Designing an antibody Fv against a DUF3297 family protein

The target is a DUF3297 family protein from Comamonadaceae, and the sequence used here may be just one domain of it.

Target sequence: MNETTPFPPLPDHLSIDQRSPFHVAAVFEHDVGIRLNDKERLDVAEYCISEGWVKVPAGKTLDRKGNPLLIKLKGKVEAFYL

Starting antibody: VH: EVQLLESGGGLVQPGGSLRLSCAASGFSVISFSMAWVRQAPGKGLEWVSLLRGKTGETYYADSVKGRFTISRDNSKNTLFLQMNRLRVEDTAVYFCVRRDNKFSGSFGLWGRGTLVTVSS VL: DIQMTQSPSTLSASVGDRVTMTCRASQTIELLLAWYQQKPGKAPKLLIYQTSMLQSGIPSRFSGSGSGTEFTLTISSLQPDDVATYYCQQYYDGYTFGLGTKVEIK

The predicted pose of the binder on its target:
Amino acid sequence: MNETTPFPPLPDHLSIDQRSPFHVAAVFEHDVGIRLNDKERLDVAEYCISEGWVKVPAGKTLDRKGNPLLIKLKGKVEAFYL
Amino acid sequence: EVQLLESGGGLVQPGGSLRLSCAASGFSVISFSMAWVRQAPGKGLEWVSLLRGKTGETYYADSVKGRFTISRDNSKNTLFLQMNRLRVEDTAVYFCVRRDNKFSGSFGLWGRGTLVTVSS
Amino acid sequence: DIQMTQSPSTLSASVGDRVTMTCRASQTIELLLAWYQQKPGKAPKLLIYQTSMLQSGIPSRFSGSGSGTEFTLTISSLQPDDVATYYCQQYYDGYTFGLGTKVEIK
Repeated sequence: MNETTPFPPLPDHLSIDQRSPFHVAAVFEHDVGIRLNDKERLDVAEYCISEGWVKVPAGKTLDRKGNPLLIKLKGKVEAFYL
Repeated sequence: EVQLLESGGGLVQPGGSLRLSCAASGFSVISFSMAWVRQAPGKGLEWVSLLRGKTGETYYADSVKGRFTISRDNSKNTLFLQMNRLRVEDTAVYFCVRRDNKFSGSFGLWGRGTLVTVSS
Repeated sequence: DIQMTQSPSTLSASVGDRVTMTCRASQTIELLLAWYQQKPGKAPKLLIYQTSMLQSGIPSRFSGSGSGTEFTLTISSLQPDDVATYYCQQYYDGYTFGLGTKVEIK
């Protein structure tokens, strides 16, 4: 049985956070890749193509729940299905 | 509901061939990167191969290049690993895995594994 | 080729203890590290991805930290259900697992 869903168009702005207004559940039924300045990143939590940024974990900084704080990195952003 | 089920393991002589299957349910194999990870008895984990979902691009560990082929049948929603010229060191439990869809390369979904024993 | 070194190989602790284990990469892997739990006869289970992100359904007593080449997995209060082998895995360049840390209860 094939349980495929369509590949929806990738939005200009997308977040992995289910509580974000930029979360699009249908997109996450697929594997999504992100490049920043032509280099693939595997740590992106949110992107905006038109504004040219991604949000990634800060690494060393955690909030009170132990989640990384996010920082914005600017550049050329591409999103694609893997 | 979302699961992976491997089959096709067994006993085979060195130099022989075996094809492993992995039936996916609850999602489509073209929507995610799929991979094989193996574990020799009493040993750690070793990534073997990966097949990208949409692009179909394939990747192999150096230890299996030229001998193993990863593939899929989209109509059956099934991933395969064709293993040729098997060696004793290929003896392992082979896990079918799906790469996570959280913009990461981690493996969030694992099958139960299928045992391949290469022995005279 | 990125090698992952885990220590200790075996760790014994009492129920309720804070348990910490380490994973070191042979070169920087930024934050691209995952932790897995494996019980005998079972498939590994993803605990943590991107160094510190807790996978859905995993108890909050598990936490991860680190960056670059040095990473830790912490269990804040060891439970009997946590007896297992723990593997780290980099996904910066290819996929390489550590050899594991076996956690036991005294």

The site combines hydrophobic residues, largely on strands (L14, V32, I34, Y47), with helical F28 and E29 and loops bearing charged residues such as D31, K39, R41 and D43. It extends to P57, P68 and the C-terminal L82. Antibody residues always carry VH or VL, while unlabelled residues belong to the target. Numbering runs sequentially along each chain.

All structures and binding outcomes here are computed predictions, and none has been measured. Each mutant is compared with the parent sequence, meaning the best design up to that point.

1. VL L32→A and VL M53→L go in together, and the modelled interaction gets stronger. In CDR-L1, VL L32 rests against L42 and D43, which the smaller alanine only grazes. In CDR-L2, the new leucine keeps methionine's contact with P68 and also reaches P57. Elsewhere, VL E30 gains a salt bridge to R41 and VH R52 loses one to E40. Less crowding or better packing against the prolines could be responsible, but neither change is tested alone. Both enter the parent sequence.

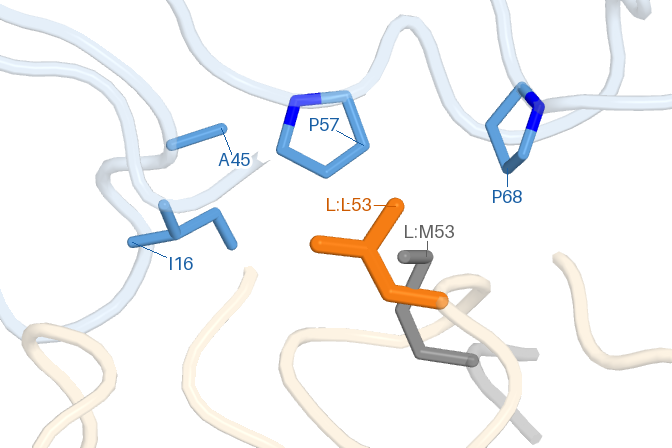
VL M53→L near target I16, A45, P57 and P68, with the old side chain in gray, the new one in orange and target residues in blue. Each close-up shows one of several predicted models, with close polar atoms joined by dashes; the text goes by what most predictions agree on, which may be fewer bonds.

2. With VH R99→E, the mutant scores far below the parent sequence. This CDR-H3 arginine forms a salt bridge with D31, and with glutamate in its place the prediction finds no reliable binding arrangement. Reversing the charge probably turns attraction into repulsion. The arginine stays.

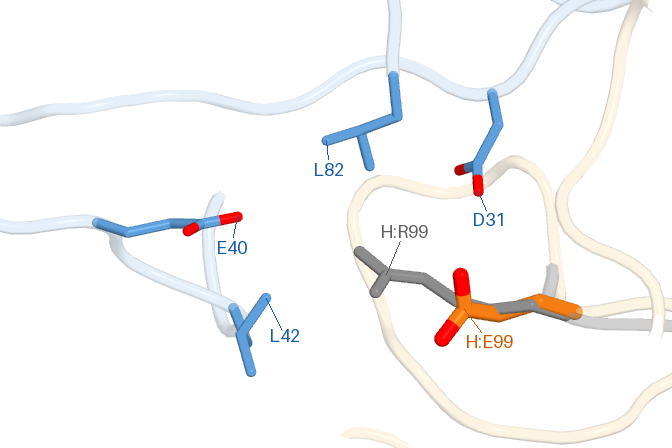
VH R99→E with target D31, E40, L42 and L82.

3. VL Y91→R comes out behind in the prediction. Both side chains lie against L42 from CDR-L3, but an aromatic ring is likely a better partner for leucine than a flexible, charged group. The backbone hydrogen bond between VL L31 and D43 also disappears. The tyrosine is retained.

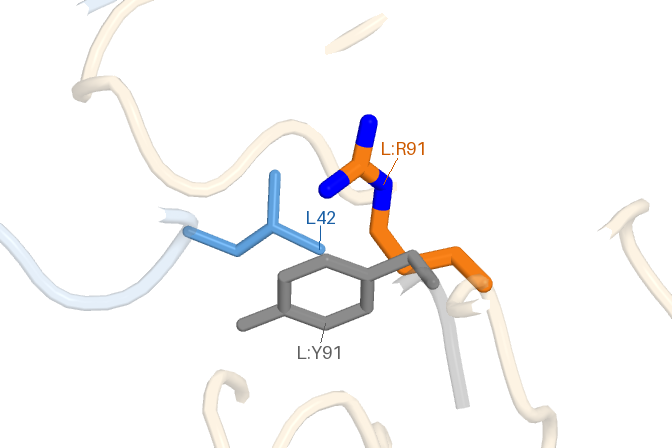
VL Y91→R beside target L42.

4. VH F103→M ranks about level with the parent sequence. The CDR-H3 phenylalanine sits among L14, I16, F28, V32, I34, V44, A45 and Y47, and methionine reaches all of these except L14. This suggests that the pocket needs hydrophobic bulk more than it needs a ring. With nothing gained, phenylalanine remains.

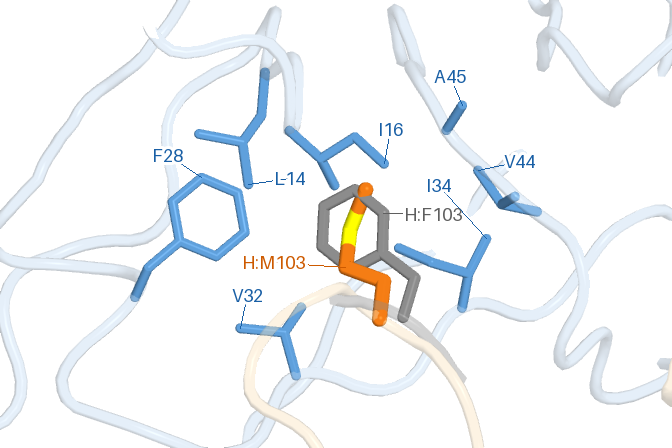
VH F103→M among target L14, I16, F28, V32, I34, V44 and A45.

5. Combining VH F32→D with VL Y91→F makes the modelled interaction much weaker. In the parent sequence, VH F32 of CDR-H1 leans on E29 and VL Y91 on L42, whereas the mutant cannot be placed on the target with confidence. An aspartate near the acidic E29 and D31 is a plausible cause, though the loss of the tyrosine hydroxyl may also matter. The effects cannot be separated, and both changes are dropped.

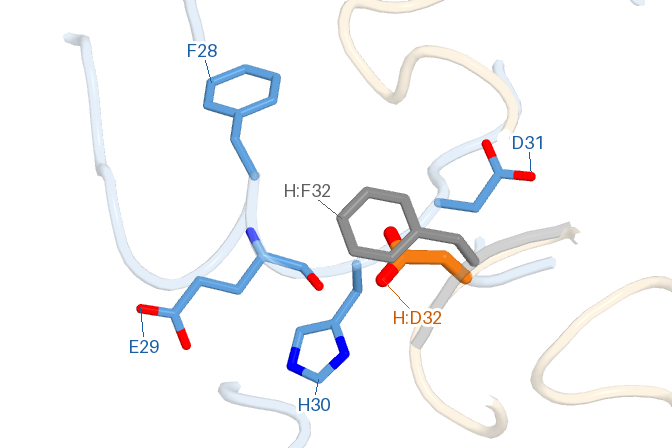
VH F32→D with target F28, E29, H30 and D31.

6. The VH G53→Y mutant ranks far worse. This CDR-H2 glycine makes a backbone-to-backbone hydrogen bond with L82, and the tyrosine version yields no trustworthy model of the complex. Such a close approach probably leaves no room for a large ring, or needs a backbone shape that glycine adopts easily. Glycine is kept.

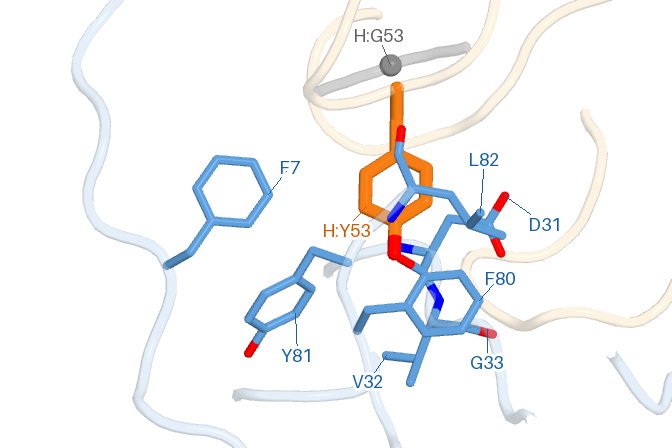
VH G53→Y laid onto the parent sequence's pose, with target F7, D31, V32, G33, F80, Y81 and L82.

7. VL L31→N comes out ahead in the prediction. The CDR-L1 leucine touches D43, V56 and P57, and its backbone hydrogen-bonds to D43. Asparagine gives up V56 but keeps the rest, adding hydrogen bonds to D43 and to the backbone of P57. Its amide appears to satisfy polar groups that leucine can only cover. The change joins the parent sequence.

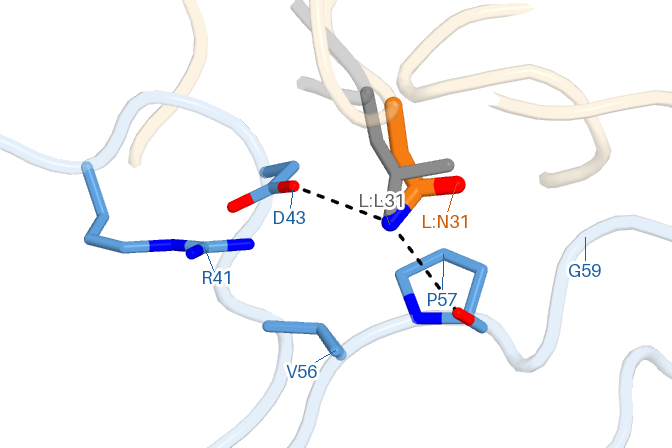
VL L31→N with target R41, D43, V56, P57 and G59.

8. VL S52→G leaves the predicted interaction essentially unchanged. Serine only brushes P57 and P68 from CDR-L2, and glycine is similarly distant from N67 and P68. Neighbouring VL L53 loses its packing against P68 at no evident cost, so this edge of the interface seems forgiving. Serine stays.

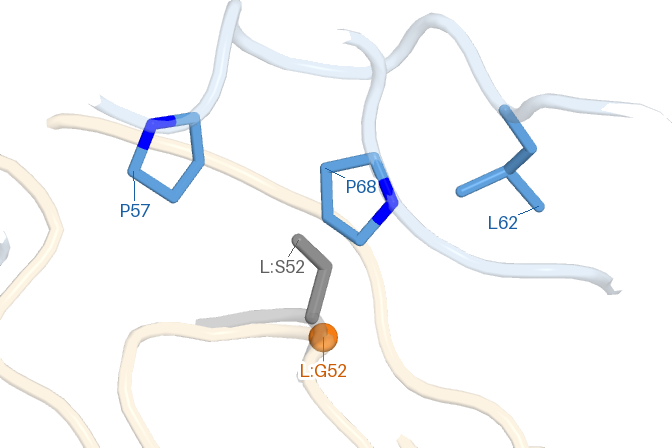
VL S52→G near target P57, L62 and P68.

9. VH D100→S scores above the parent sequence. Aspartate and serine alike make only glancing contact with D31 from CDR-H3, so the contacts do not explain the gain. Removing a negative charge near D31 may help, as might an effect on the loop's shape. The serine is carried forward.

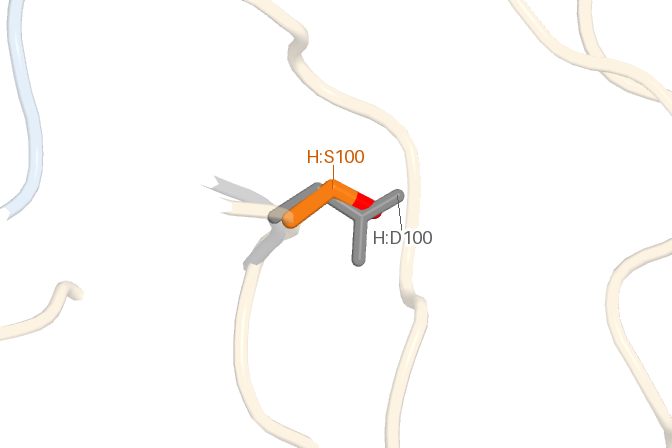
VH D100→S, with no target residue close enough to be drawn.

10. For VH S28→D, the prediction shows no real difference. The CDR-H1 serine skims E3 and T4 near the target's N-terminus, while aspartate makes no lasting contact, and VH I30 slips off T4. That tail apparently contributes little. The change is not adopted.

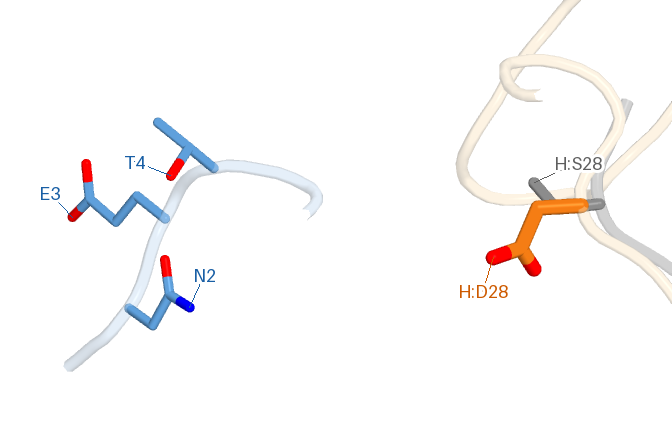
VH S28→D near target N2, E3 and T4.

11. VL E30→Y falls far behind in the prediction. The CDR-L1 glutamate forms salt bridges with K39 and R41, despite lying close to the like-charged D43. Tyrosine loses these bridges and hardly reaches D43, and a restored bridge from VH R52 to E40 does not compensate. Pairing with the basic residues seems to outweigh any repulsion from D43, so glutamate remains.

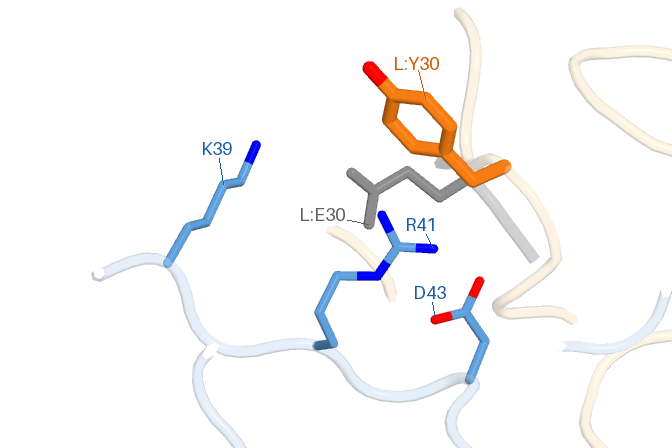
VL E30→Y with target K39, R41 and D43.

12. VH F27→S ranks alongside the parent sequence. Neither residue holds a contact with the target from this CDR-H1 position, although VH S31 stops packing against H30. A ring here could support the antibody's own fold, which a level binding prediction says little about. Phenylalanine stays.

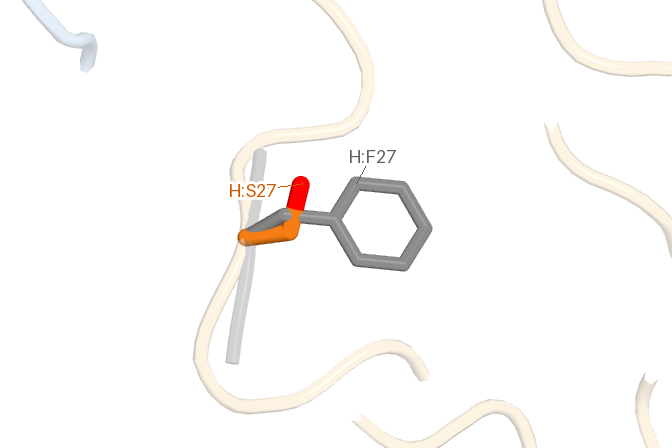
VH F27→S, with no target residue near enough to be shown.

13. With VH F32→I, the modelled interaction gets stronger. Phenylalanine lies against E29 and H30, whereas isoleucine lies against H30 and D31. Next door, VH S31 trades its backbone hydrogen bond with D31 for one with H30, and VH K54 gains contact with Y81. The smaller, branched side chain may let CDR-H1 settle more comfortably on this loop. Isoleucine becomes part of the parent sequence.

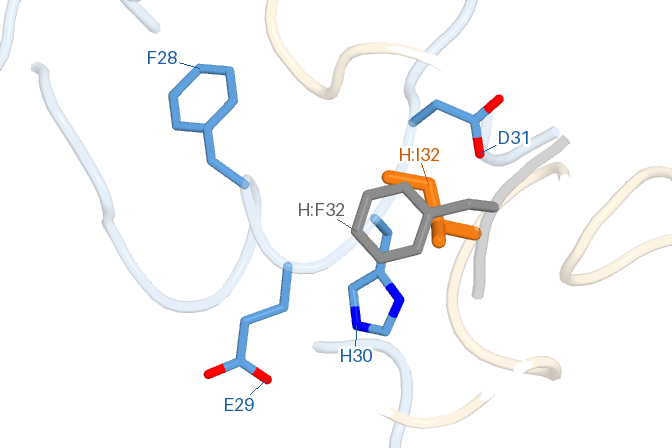
VH F32→I with target F28, E29, H30 and D31.

14. VL Q50→I scores about the same as the parent sequence. The CDR-L2 glutamine touches D43 and hydrogen-bonds to the backbone of V44. Isoleucine keeps the D43 contact and replaces that bond with packing against P57, while VL Y92 loses its packing on K39. The gains and losses seem to cancel, and glutamine is retained.

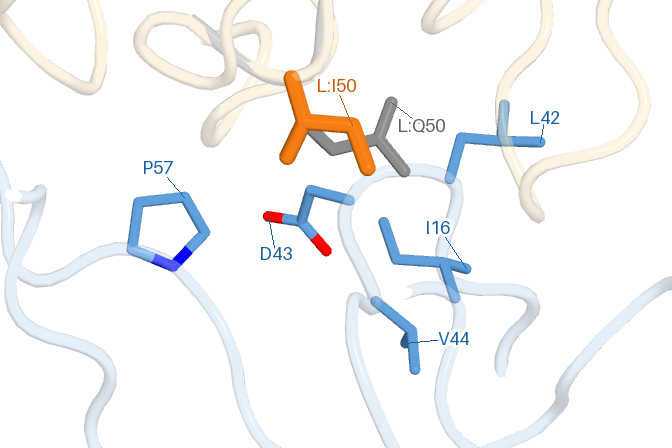
VL Q50→I with target I16, L42, D43, V44 and P57.

15. VH S33→R ranks far worse in the prediction. The CDR-H1 serine hydrogen-bonds to D31 through both backbone and side chain. Arginine keeps the backbone bond and forms a salt bridge with D31, so the contacts alone do not account for the drop. It may be too bulky here, or crowd VH R99, which already pairs with D31. Serine is kept.

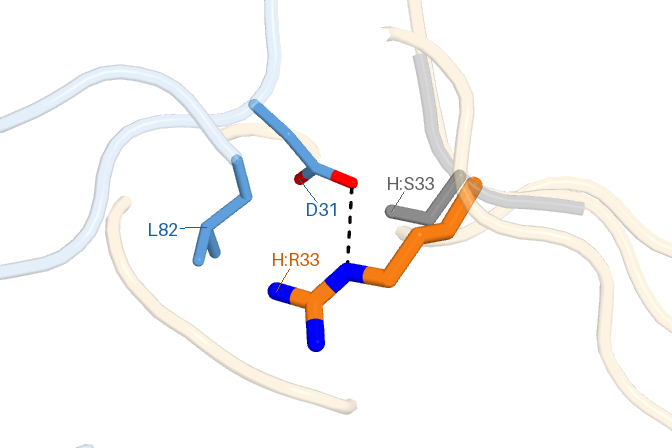
VH S33→R with target D31 and L82.

The best design overall is mutant 13, which carries VH F32→I, VH D100→S, VL L31→N, VL L32→A and VL M53→L. It ranks far above the starting antibody in predicted binding, and its interface is modelled with confidence.

Final antibody: VH: EVQLLESGGGLVQPGGSLRLSCAASGFSVISISMAWVRQAPGKGLEWVSLLRGKTGETYYADSVKGRFTISRDNSKNTLFLQMNRLRVEDTAVYFCVRRSNKFSGSFGLWGRGTLVTVSS VL: DIQMTQSPSTLSASVGDRVTMTCRASQTIENALAWYQQKPGKAPKLLIYQTSLLQSGIPSRFSGSGSGTEFTLTISSLQPDDVATYYCQQYYDGYTFGLGTKVEIK

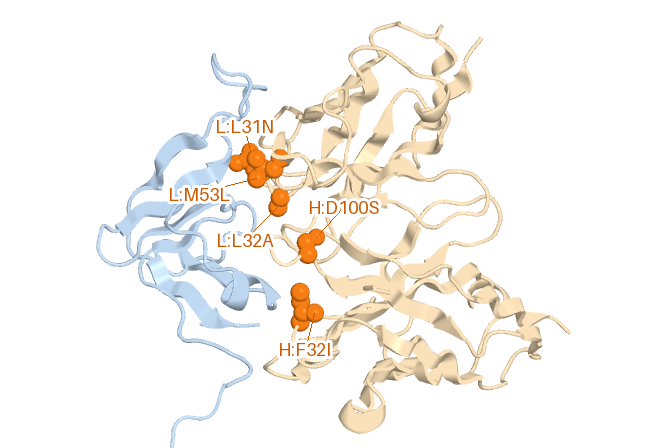
The whole final complex, with the target in pale blue, the antibody in pale orange and side chains that differ from the start as orange spheres.

So what does this target want from a binder? The predictions favor a large hydrophobic side chain at VH 103, either phenylalanine or methionine, in the pocket around F28, V32 and I34. Around D31, they favor arginine at VH 99, a small hydrogen-bonding serine at VH 33, isoleucine at VH 32 and serine over aspartate at VH 100. Glycine at VH 53 suits the close backbone contact with L82.

On the light chain, they favor an acid at VL 30 facing K39 and R41, an amide at VL 31 between D43 and P57, and tyrosine at VL 91 against L42. VL A32 and VL L53 are supported only as a pair, while VH 27, VH 28, VL 50 and VL 52 tolerate the changes tried. The models argue against acidic side chains near D31, bulky ones at VH 33 or VH 53, arginine at VL 91, and giving up the salt bridges at VH 99 and VL 30.